# Amino acid replacements in a nanobody against a PqqD family protein

The target is a PqqD family protein from Candidatus Methanodesulfokores washburnensis.

Target sequence: MMRVKPKLREDHMQDALYIFDEETGYIFELNSTAALIWDMIKEGLSEEEIFKKLREIFGEDDSKIMSDLDNFIRKLLEYHLITKE

Starting nanobody, numbered sequentially rather than by an antibody scheme: QVQLVESGGGLVQAGDSLRVSCAGSGFTGRVLYMGWFRQAPGKEREFVASILITGAIIYADSVRGRFTISRDNAESMMYLQMNSLKPEDTAVYYCAAEVSTGGGDLLGGGEIYWGQGTQVTVSS

The two are predicted to dock like this:
Amino acid sequence: MMRVKPKLREDHMQDALYIFDEETGYIFELNSTAALIWDMIKEGLSEEEIFKKLREIFGEDDSKIMSDLDNFIRKLLEYHLITKE
Amino acid sequence: QVQLVESGGGLVQAGDSLRVSCAGSGFTGRVLYMGWFRQAPGKEREFVASILITGAIIYADSVRGRFTISRDNAESMMYLQMNSLKPEDTAVYYCAAEVSTGGGDLLGGGEIYWGQGTQVTVSS
């Protein structure tokens, strides 16, 4: 189960989402696809459920979708924006 | 190359106002935010205020209503107006900026830069 870090500050500009972590002083820029994944994590979807939804939306190569998703999740973990139990 | 230089710190009495400034130069990319942090003796550095690339202004709860952050777009200057100062506001105040590194992945970010800090001391 993935959970987002509490007390993050979020704001939108055009199609990008900005996430500011006042604890660390880092800000992150998420494109529209990343923002969609971020919202699904906040809703409590598992990585597999997110993959299935991305496949429905984009209809792309499963390998590319899974690779991009896995890399994104790994980075979110690395920056402590999410936790995984 | 990226330089942030704070100024305007000093010794004041409780209830006084003080304005600190941050001059930025040498930015190599988009500035994702500029802001202020502070560190009191024996404590961890804590967030004070920021202006995001979106224009959003964020304040820590402890300073909201007393401090005002602003930016002079023409001069790469950022200011922190501190009113109704308390002894608890005594700290070194650091200017911070995060500059985009242009990652190209789903999660973009940057490198954070810090100034050397300016001392603000509030006596009771």

Every structure we discuss is predicted, and every effect comes from a computed score for the interface, so nothing here is measured.

1. We begin with Leu107Ile in the binder's CDR3, and predicted affinity rises. Leucine sits among target residues Phe28, Leu30, Phe72, Lys75, Leu76 and Tyr79, a largely hydrophobic pocket between strand and helix. Isoleucine keeps all of these neighbours except Leu76. Meanwhile, binder Asp105 trades its salt bridge with target Lys75 for a backbone hydrogen bond with Asn31, and binder Tyr59 gains one with target Arg9. A side chain that branches closer to the backbone may seat the loop better. This mutant becomes the incumbent, the best design so far, which we build on and compare against.

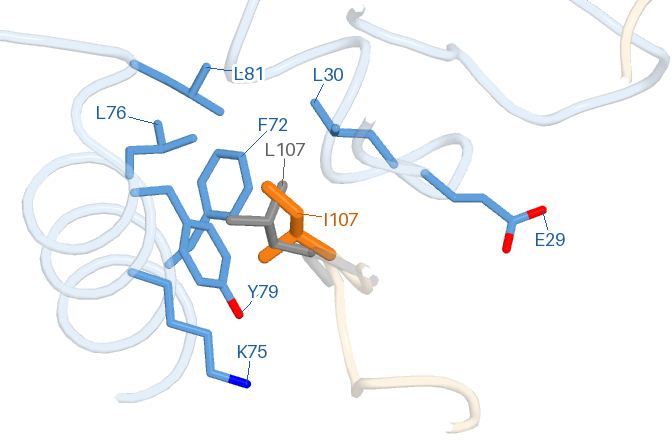
Leu107Ile is shown near target Leu30, Phe72, Lys75, Leu76 and Tyr79, with the old side chain gray, the new one orange and target residues blue. The close-ups each come from a single predicted structure, whose polar contacts are dashed; the text follows the consensus of the predictions, so the two can differ.

2. In CDR1, Tyr33Met is predicted to destabilize the complex severely. Tyrosine lies against target Phe20, Gly25 and Ile27 and hydrogen bonds to the Gly25 backbone. Methionine only grazes Gly25 and Ile27. The flexible chain probably cannot stand in for a flat ring with a hydroxyl, even though binder Asp105 recovers its salt bridge.

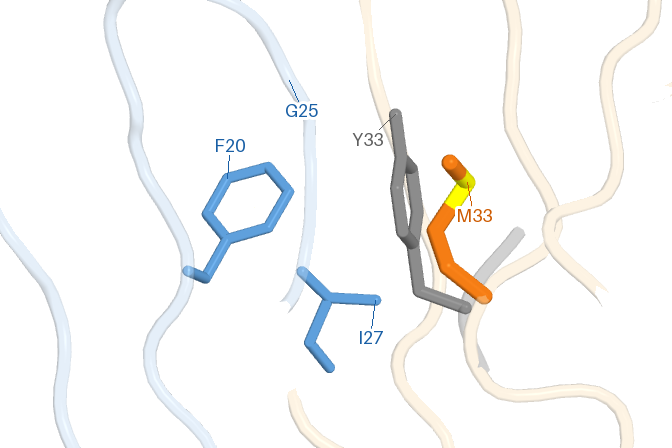
Tyr33Met is shown beside target Phe20, Gly25 and Ile27.

3. The predicted effect of Gly108Pro, in CDR3, is negative. Glycine makes a backbone-to-backbone hydrogen bond with target Glu29, whereas proline holds no lasting contact. The neighbouring backbone bond between binder Leu106 and target Asn31 also disappears. Proline lacks an amide hydrogen and restricts the chain, and either property could disturb this pairing.

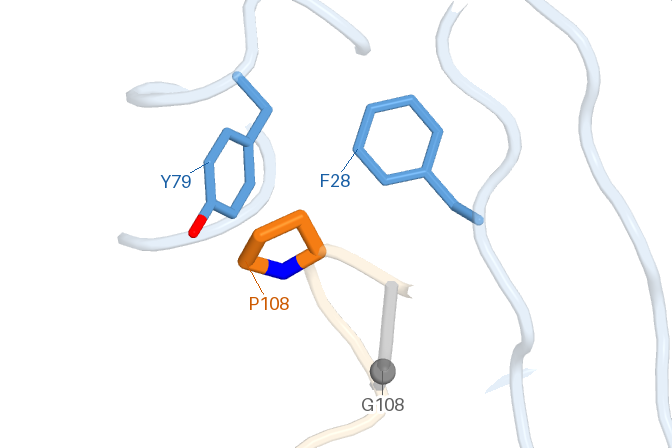
Gly108Pro is shown near target Phe28 and Tyr79, with the old binder laid onto the new pose.

4. With Arg30Gly in CDR1, predicted affinity falls sharply. Arginine forms a salt bridge with target Glu29, and glycine, having no side chain, leaves the position out of steady contact. Losing a positive partner for that carboxylate is the likely cost.

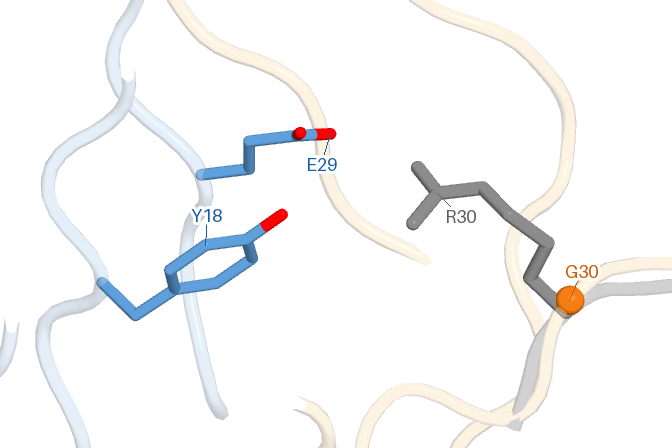
Arg30Gly is shown with target Tyr18 and Glu29.

5. The CDR2 replacement Ile58Tyr is predicted to be harmless, though no real improvement. Isoleucine rests on target Arg9 and Phe20. Tyrosine keeps Arg9, gives up Phe20 and hydrogen bonds to the backbone of target Glu10. The polar gain may offset the hydrophobic loss, and the incumbent keeps Ile58.

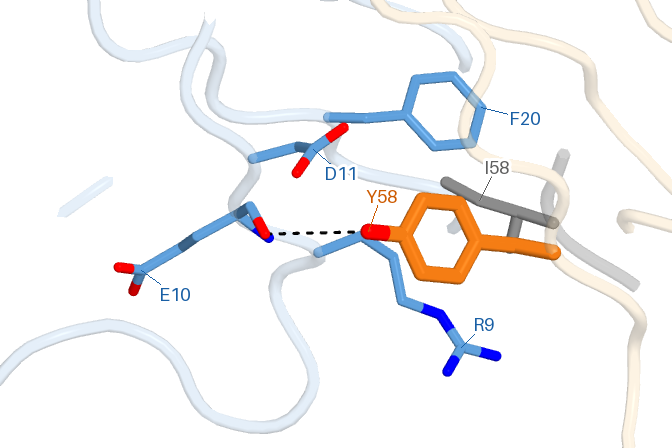
Ile58Tyr appears with target Arg9, Glu10, Asp11 and Phe20.

6. The CDR1 mutant Leu32Val is far inferior by the score. Leucine makes a hydrophobic contact with target Ile27. Valine is shorter and may not reach it, but the mutant cannot be placed reliably on the target, so that explanation remains a guess.

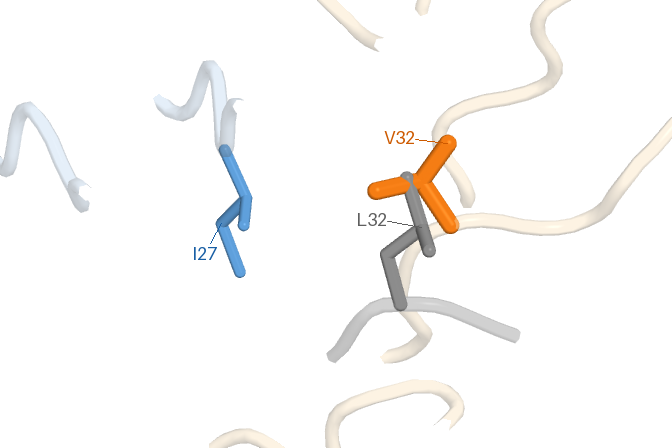
Leu32Val is shown next to target Ile27.

7. Back in CDR3, Gly110Leu is predicted to be very harmful. Glycine only brushes target Tyr26, while leucine lies against Tyr26, Phe28 and Tyr79, seemingly good company for a hydrophobic side chain. Elsewhere, however, binder Ser50 loses target Phe20, and binder Tyr59 loses its bond with Arg9. The contacts do not clearly explain so large a drop; perhaps the loop needs glycine's flexibility here.

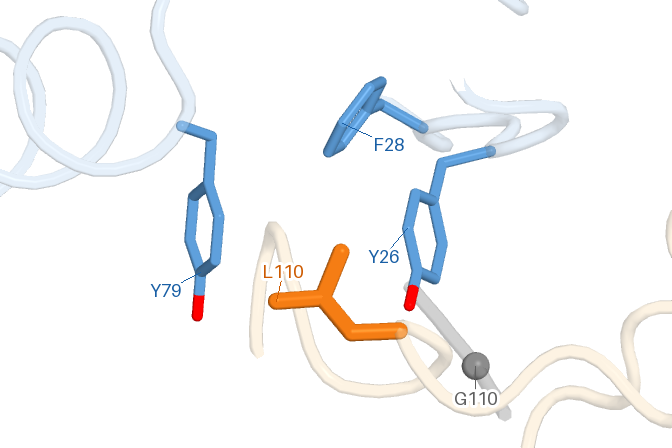
Gly110Leu appears with target Tyr26, Phe28 and Tyr79.

8. Gly104Tyr, in the same loop, is predicted to stabilize the complex. Glycine has no consistent partner, but the tyrosine ring lies along target Glu29, Leu30 and Asn31, and binder Leu106 now reaches target Asp68. Covering this unused surface plausibly accounts for the gain. The bond between binder Tyr59 and target Arg9 vanishes here too, so it appears dispensable. Tyr104 joins Ile107 in the incumbent.

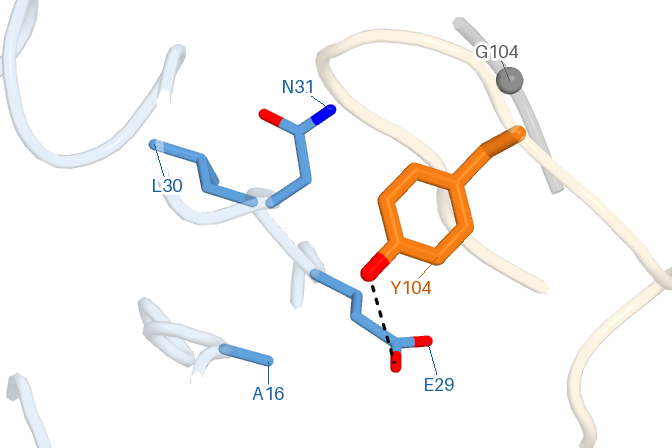
Gly104Tyr is shown with target Ala16, Glu29, Leu30 and Asn31.

9. For Ile107Phe in CDR3, the predicted effect is strongly negative. Phenylalanine retains all of isoleucine's partners and adds target Leu76 and Leu81, while binder Tyr104 loses target Leu30 and binder Ala56 loses Asp11. The ring may be too bulky for the pocket, shifting the rest of the interface. Touching more residues need not mean fitting better.

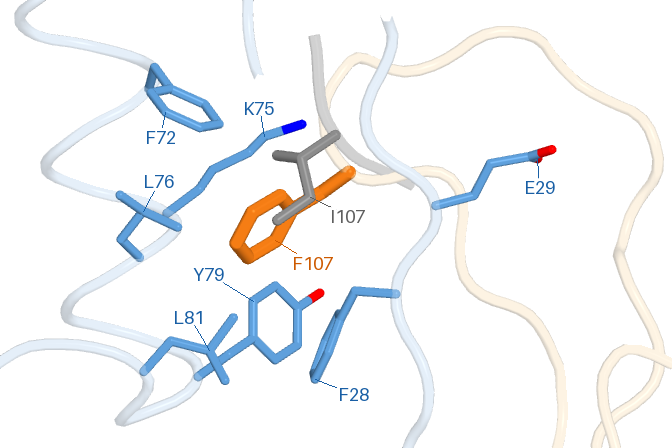
Ile107Phe is shown among target Phe28, Phe72, Lys75, Leu76, Tyr79 and Leu81.

10. Predicted affinity falls with Tyr33Ser in CDR1. Like methionine, serine loses target Phe20 and the hydrogen bond to Gly25, and scarcely reaches Gly25 and Ile27. A hydroxyl on so short a side chain appears insufficient: the ring probably both covers the surface and positions the bond. The contacts do not tell us why serine costs less than methionine.

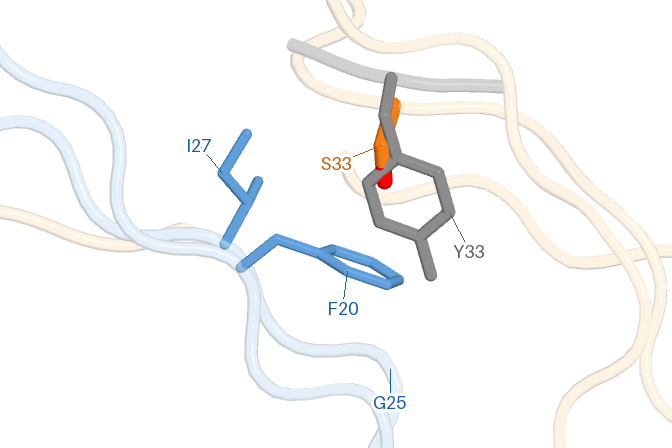
Tyr33Ser appears beside target Phe20, Gly25 and Ile27.

11. The CDR3 mutant Tyr104Asn is inferior to the incumbent by the score. Where tyrosine covers target Glu29, Leu30 and Asn31, asparagine finds no stable contact. It seems too small and polar for this surface, and the return of the salt bridge between binder Asp105 and target Lys75 does not compensate.

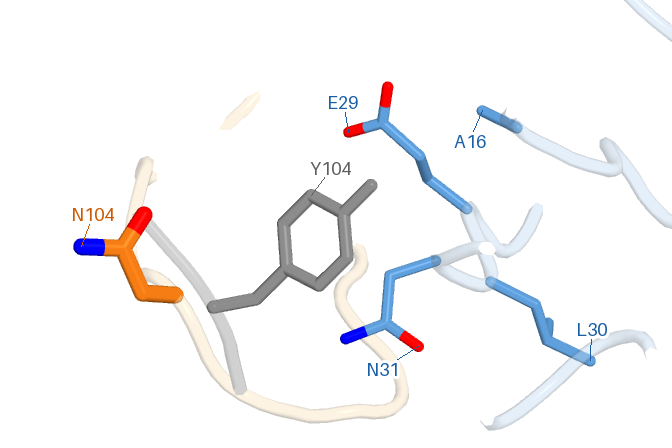
Tyr104Asn is shown with target Ala16, Glu29, Leu30 and Asn31.

12. Moving to CDR2, Ile53Phe is predicted to destabilize the complex greatly. Isoleucine touches target Met13 and Tyr18, and phenylalanine keeps only Tyr18. Binder Ser50 and Leu52 also come away from target Phe20, and binder Thr54 no longer nestles against Asp11. That spread of losses suggests the larger ring displaces the loop.

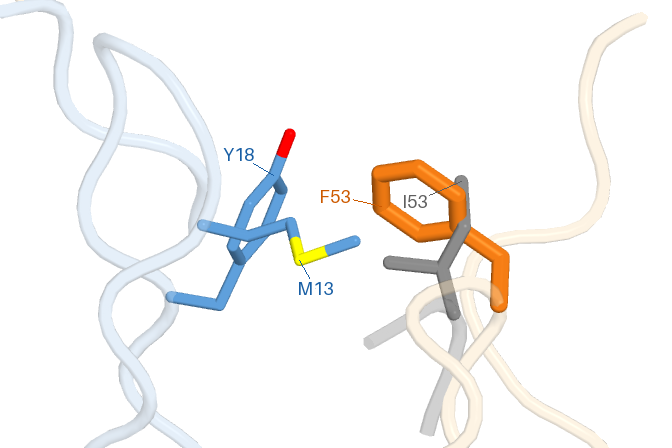
Ile53Phe appears with target Met13 and Tyr18.

13. Gly108Val, in CDR3, is predicted to be harmful. Unlike proline, valine preserves the backbone hydrogen bond with target Glu29, but binder Tyr104 loses its hold on target Glu29, Leu30 and Asn31. Both replacements at 108 disturb other parts of the loop, which suggests that its shape depends on this glycine.

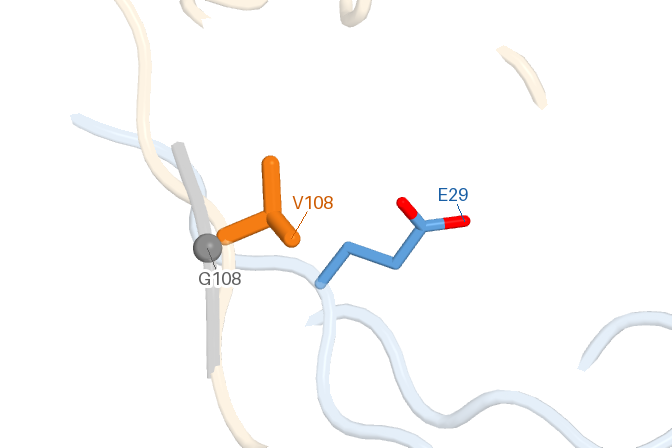
Gly108Val is shown next to target Glu29.

14. With Tyr104Phe in CDR3, predicted affinity falls steeply. Only the hydroxyl is removed, and the ring still meets target Glu29 and Asn31, although it loses Leu30. The hydroxyl may suit these polar surroundings or help orient the ring, but the incumbent shows no hydrogen bond from it to the target. The size of the penalty is unexplained.

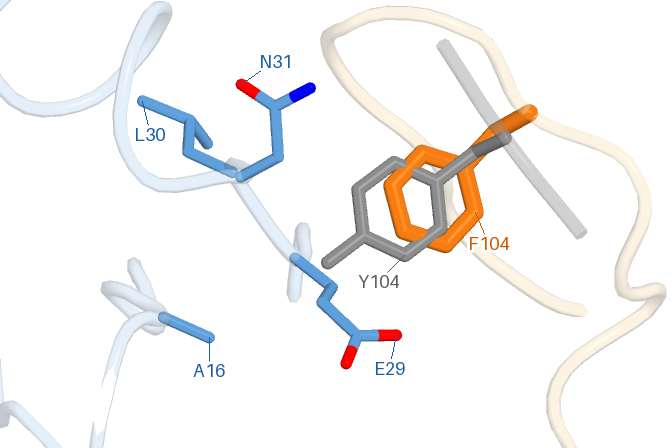
Tyr104Phe appears with target Ala16, Glu29, Leu30 and Asn31.

15. The CDR3 mutant Gly109Val is superior by the score. Glycine makes only glancing contact with target Ile27, whereas valine settles against Tyr26, Phe28 and Tyr79. Leucine at 110 reaches this same aromatic patch, yet here no contacts are lost elsewhere. A compact hydrophobic side chain at 109 probably covers the patch without straining the loop. We carry Val109 forward with Tyr104 and Ile107.

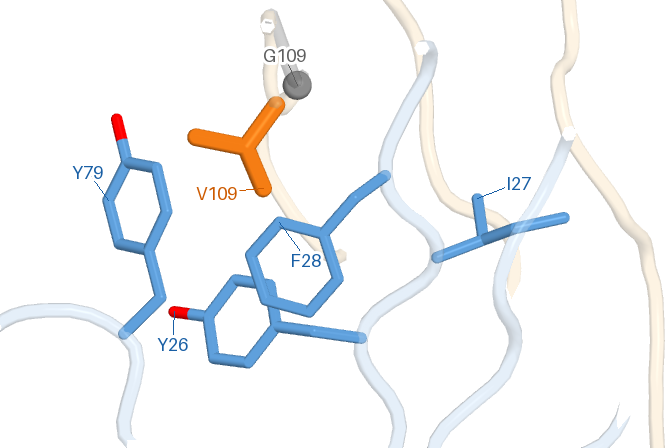
Gly109Val is shown among target Tyr26, Ile27, Phe28 and Tyr79.

16. For Tyr59Leu in CDR2, the predicted effect is about neutral. The incumbent's tyrosine has no persistent target contact, and leucine merely skims target Arg9. Neither side chain seems to contribute much at the interface, and Tyr59 stays.

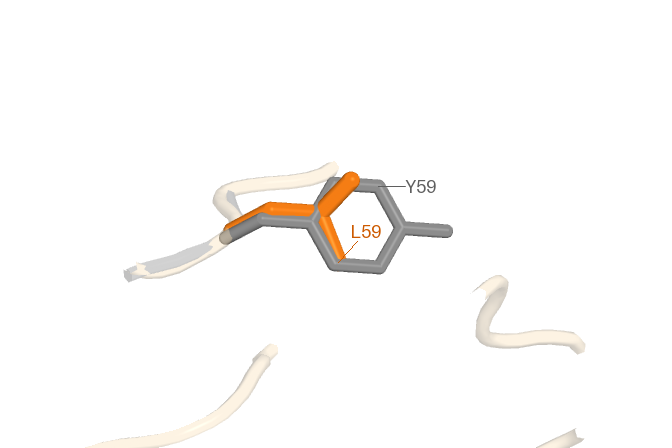
Tyr59Leu is shown with no target residue close enough to be drawn.

17. Tyr104Lys, in CDR3, is predicted to destabilize the complex. A positive charge might be expected to pair with target Glu29, but lysine forms no steady contact, and tyrosine's coverage of Glu29, Leu30 and Asn31 is gone. Taken together, the mutants at 104 suggest that this site prefers a ring and a hydroxyl in combination.

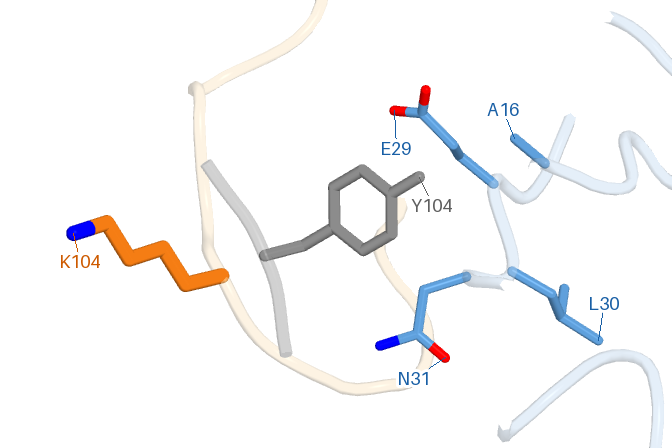
Tyr104Lys is shown with target Ala16, Glu29, Leu30 and Asn31.

18. The CDR2 replacement Thr54Tyr is predicted to be highly harmful. Threonine hydrogen bonds to target Asp11 and fits against Asp11, Met13 and Tyr18. Tyrosine keeps Met13 and Tyr18 and reaches Gln14, but abandons Asp11. Binder Leu52 and Ile53 also lose target Phe20 and Met13, respectively. The site appears to need a hydroxyl held close to the backbone, with little room for bulk.

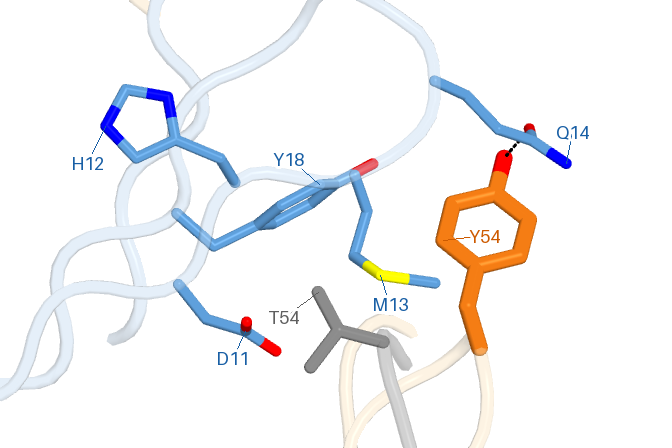
Thr54Tyr appears with target Asp11, His12, Met13, Gln14 and Tyr18.

19. In CDR1, Arg30Phe has a large negative predicted effect. The salt bridge to target Glu29 disappears, and phenylalanine finds no lasting partner. Binder Tyr104 picks up a hydrogen bond to Glu29, though it loses Leu30. Since tiny glycine and bulky phenylalanine both fare so poorly, the missing charge pair is the likeliest common cause.

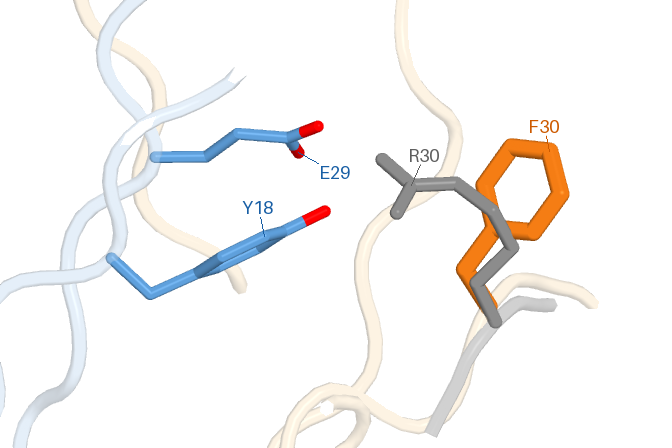
Arg30Phe is shown with target Tyr18 and Glu29.

The best design overall carries Gly104Tyr, Leu107Ile and Gly109Val, all in CDR3. It is far superior to the starting nanobody by the score, and its interface is predicted with confidence.

Final sequence: QVQLVESGGGLVQAGDSLRVSCAGSGFTGRVLYMGWFRQAPGKEREFVASILITGAIIYADSVRGRFTISRDNAESMMYLQMNSLKPEDTAVYYCAAEVSTGGYDLIGVGEIYWGQGTQVTVSS

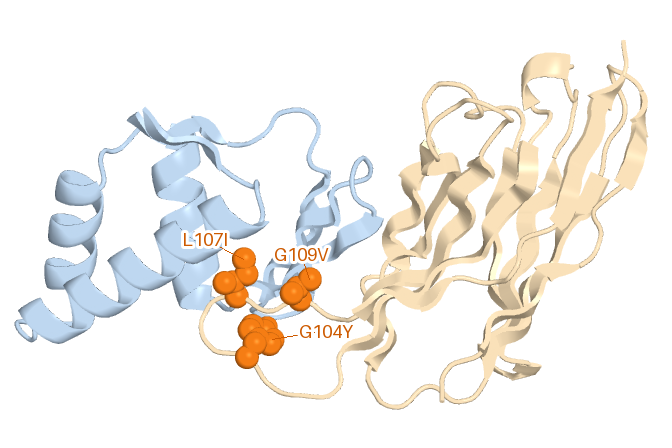
The whole final complex is shown with the target pale blue, the binder pale orange and the side chains that differ from the start as orange spheres.

So what does this target want from a binder? The modelled interface centres on the target strand from Gly25 to Leu30, with a hydrophobic pocket beside it. In the binder's CDR3, the predictions favor isoleucine at 107 for that pocket, compact valine at 109 for the adjacent aromatic patch, and tyrosine at 104 over target Glu29 to Asn31. They favor keeping glycine at 108, whose backbone pairs with the target's, and at 110. Binder Glu98 and Leu106 also bond to the target backbone, although no mutant tests them.

In CDR1, the predictions favor Arg30 as a positive partner for target Glu29, Leu32 against target Ile27, and Tyr33 with both its ring and its bond to target Gly25. In CDR2, they favor modest, branched side chains: Ile53 against target Met13 and Tyr18, and Thr54 bonded to target Asp11. Binder positions 58 and 59 each tolerate the one replacement tried.

The predictions argue against removing the charge at 30, shortening 32, giving up tyrosine at 33 or 104, replacing the glycines at 108 and 110, and putting aromatic rings at 53, 54 or 107. Added bulk is predicted to help only at 104 and 109, where a new side chain covers spare target surface and leaves the rest of the interface largely intact.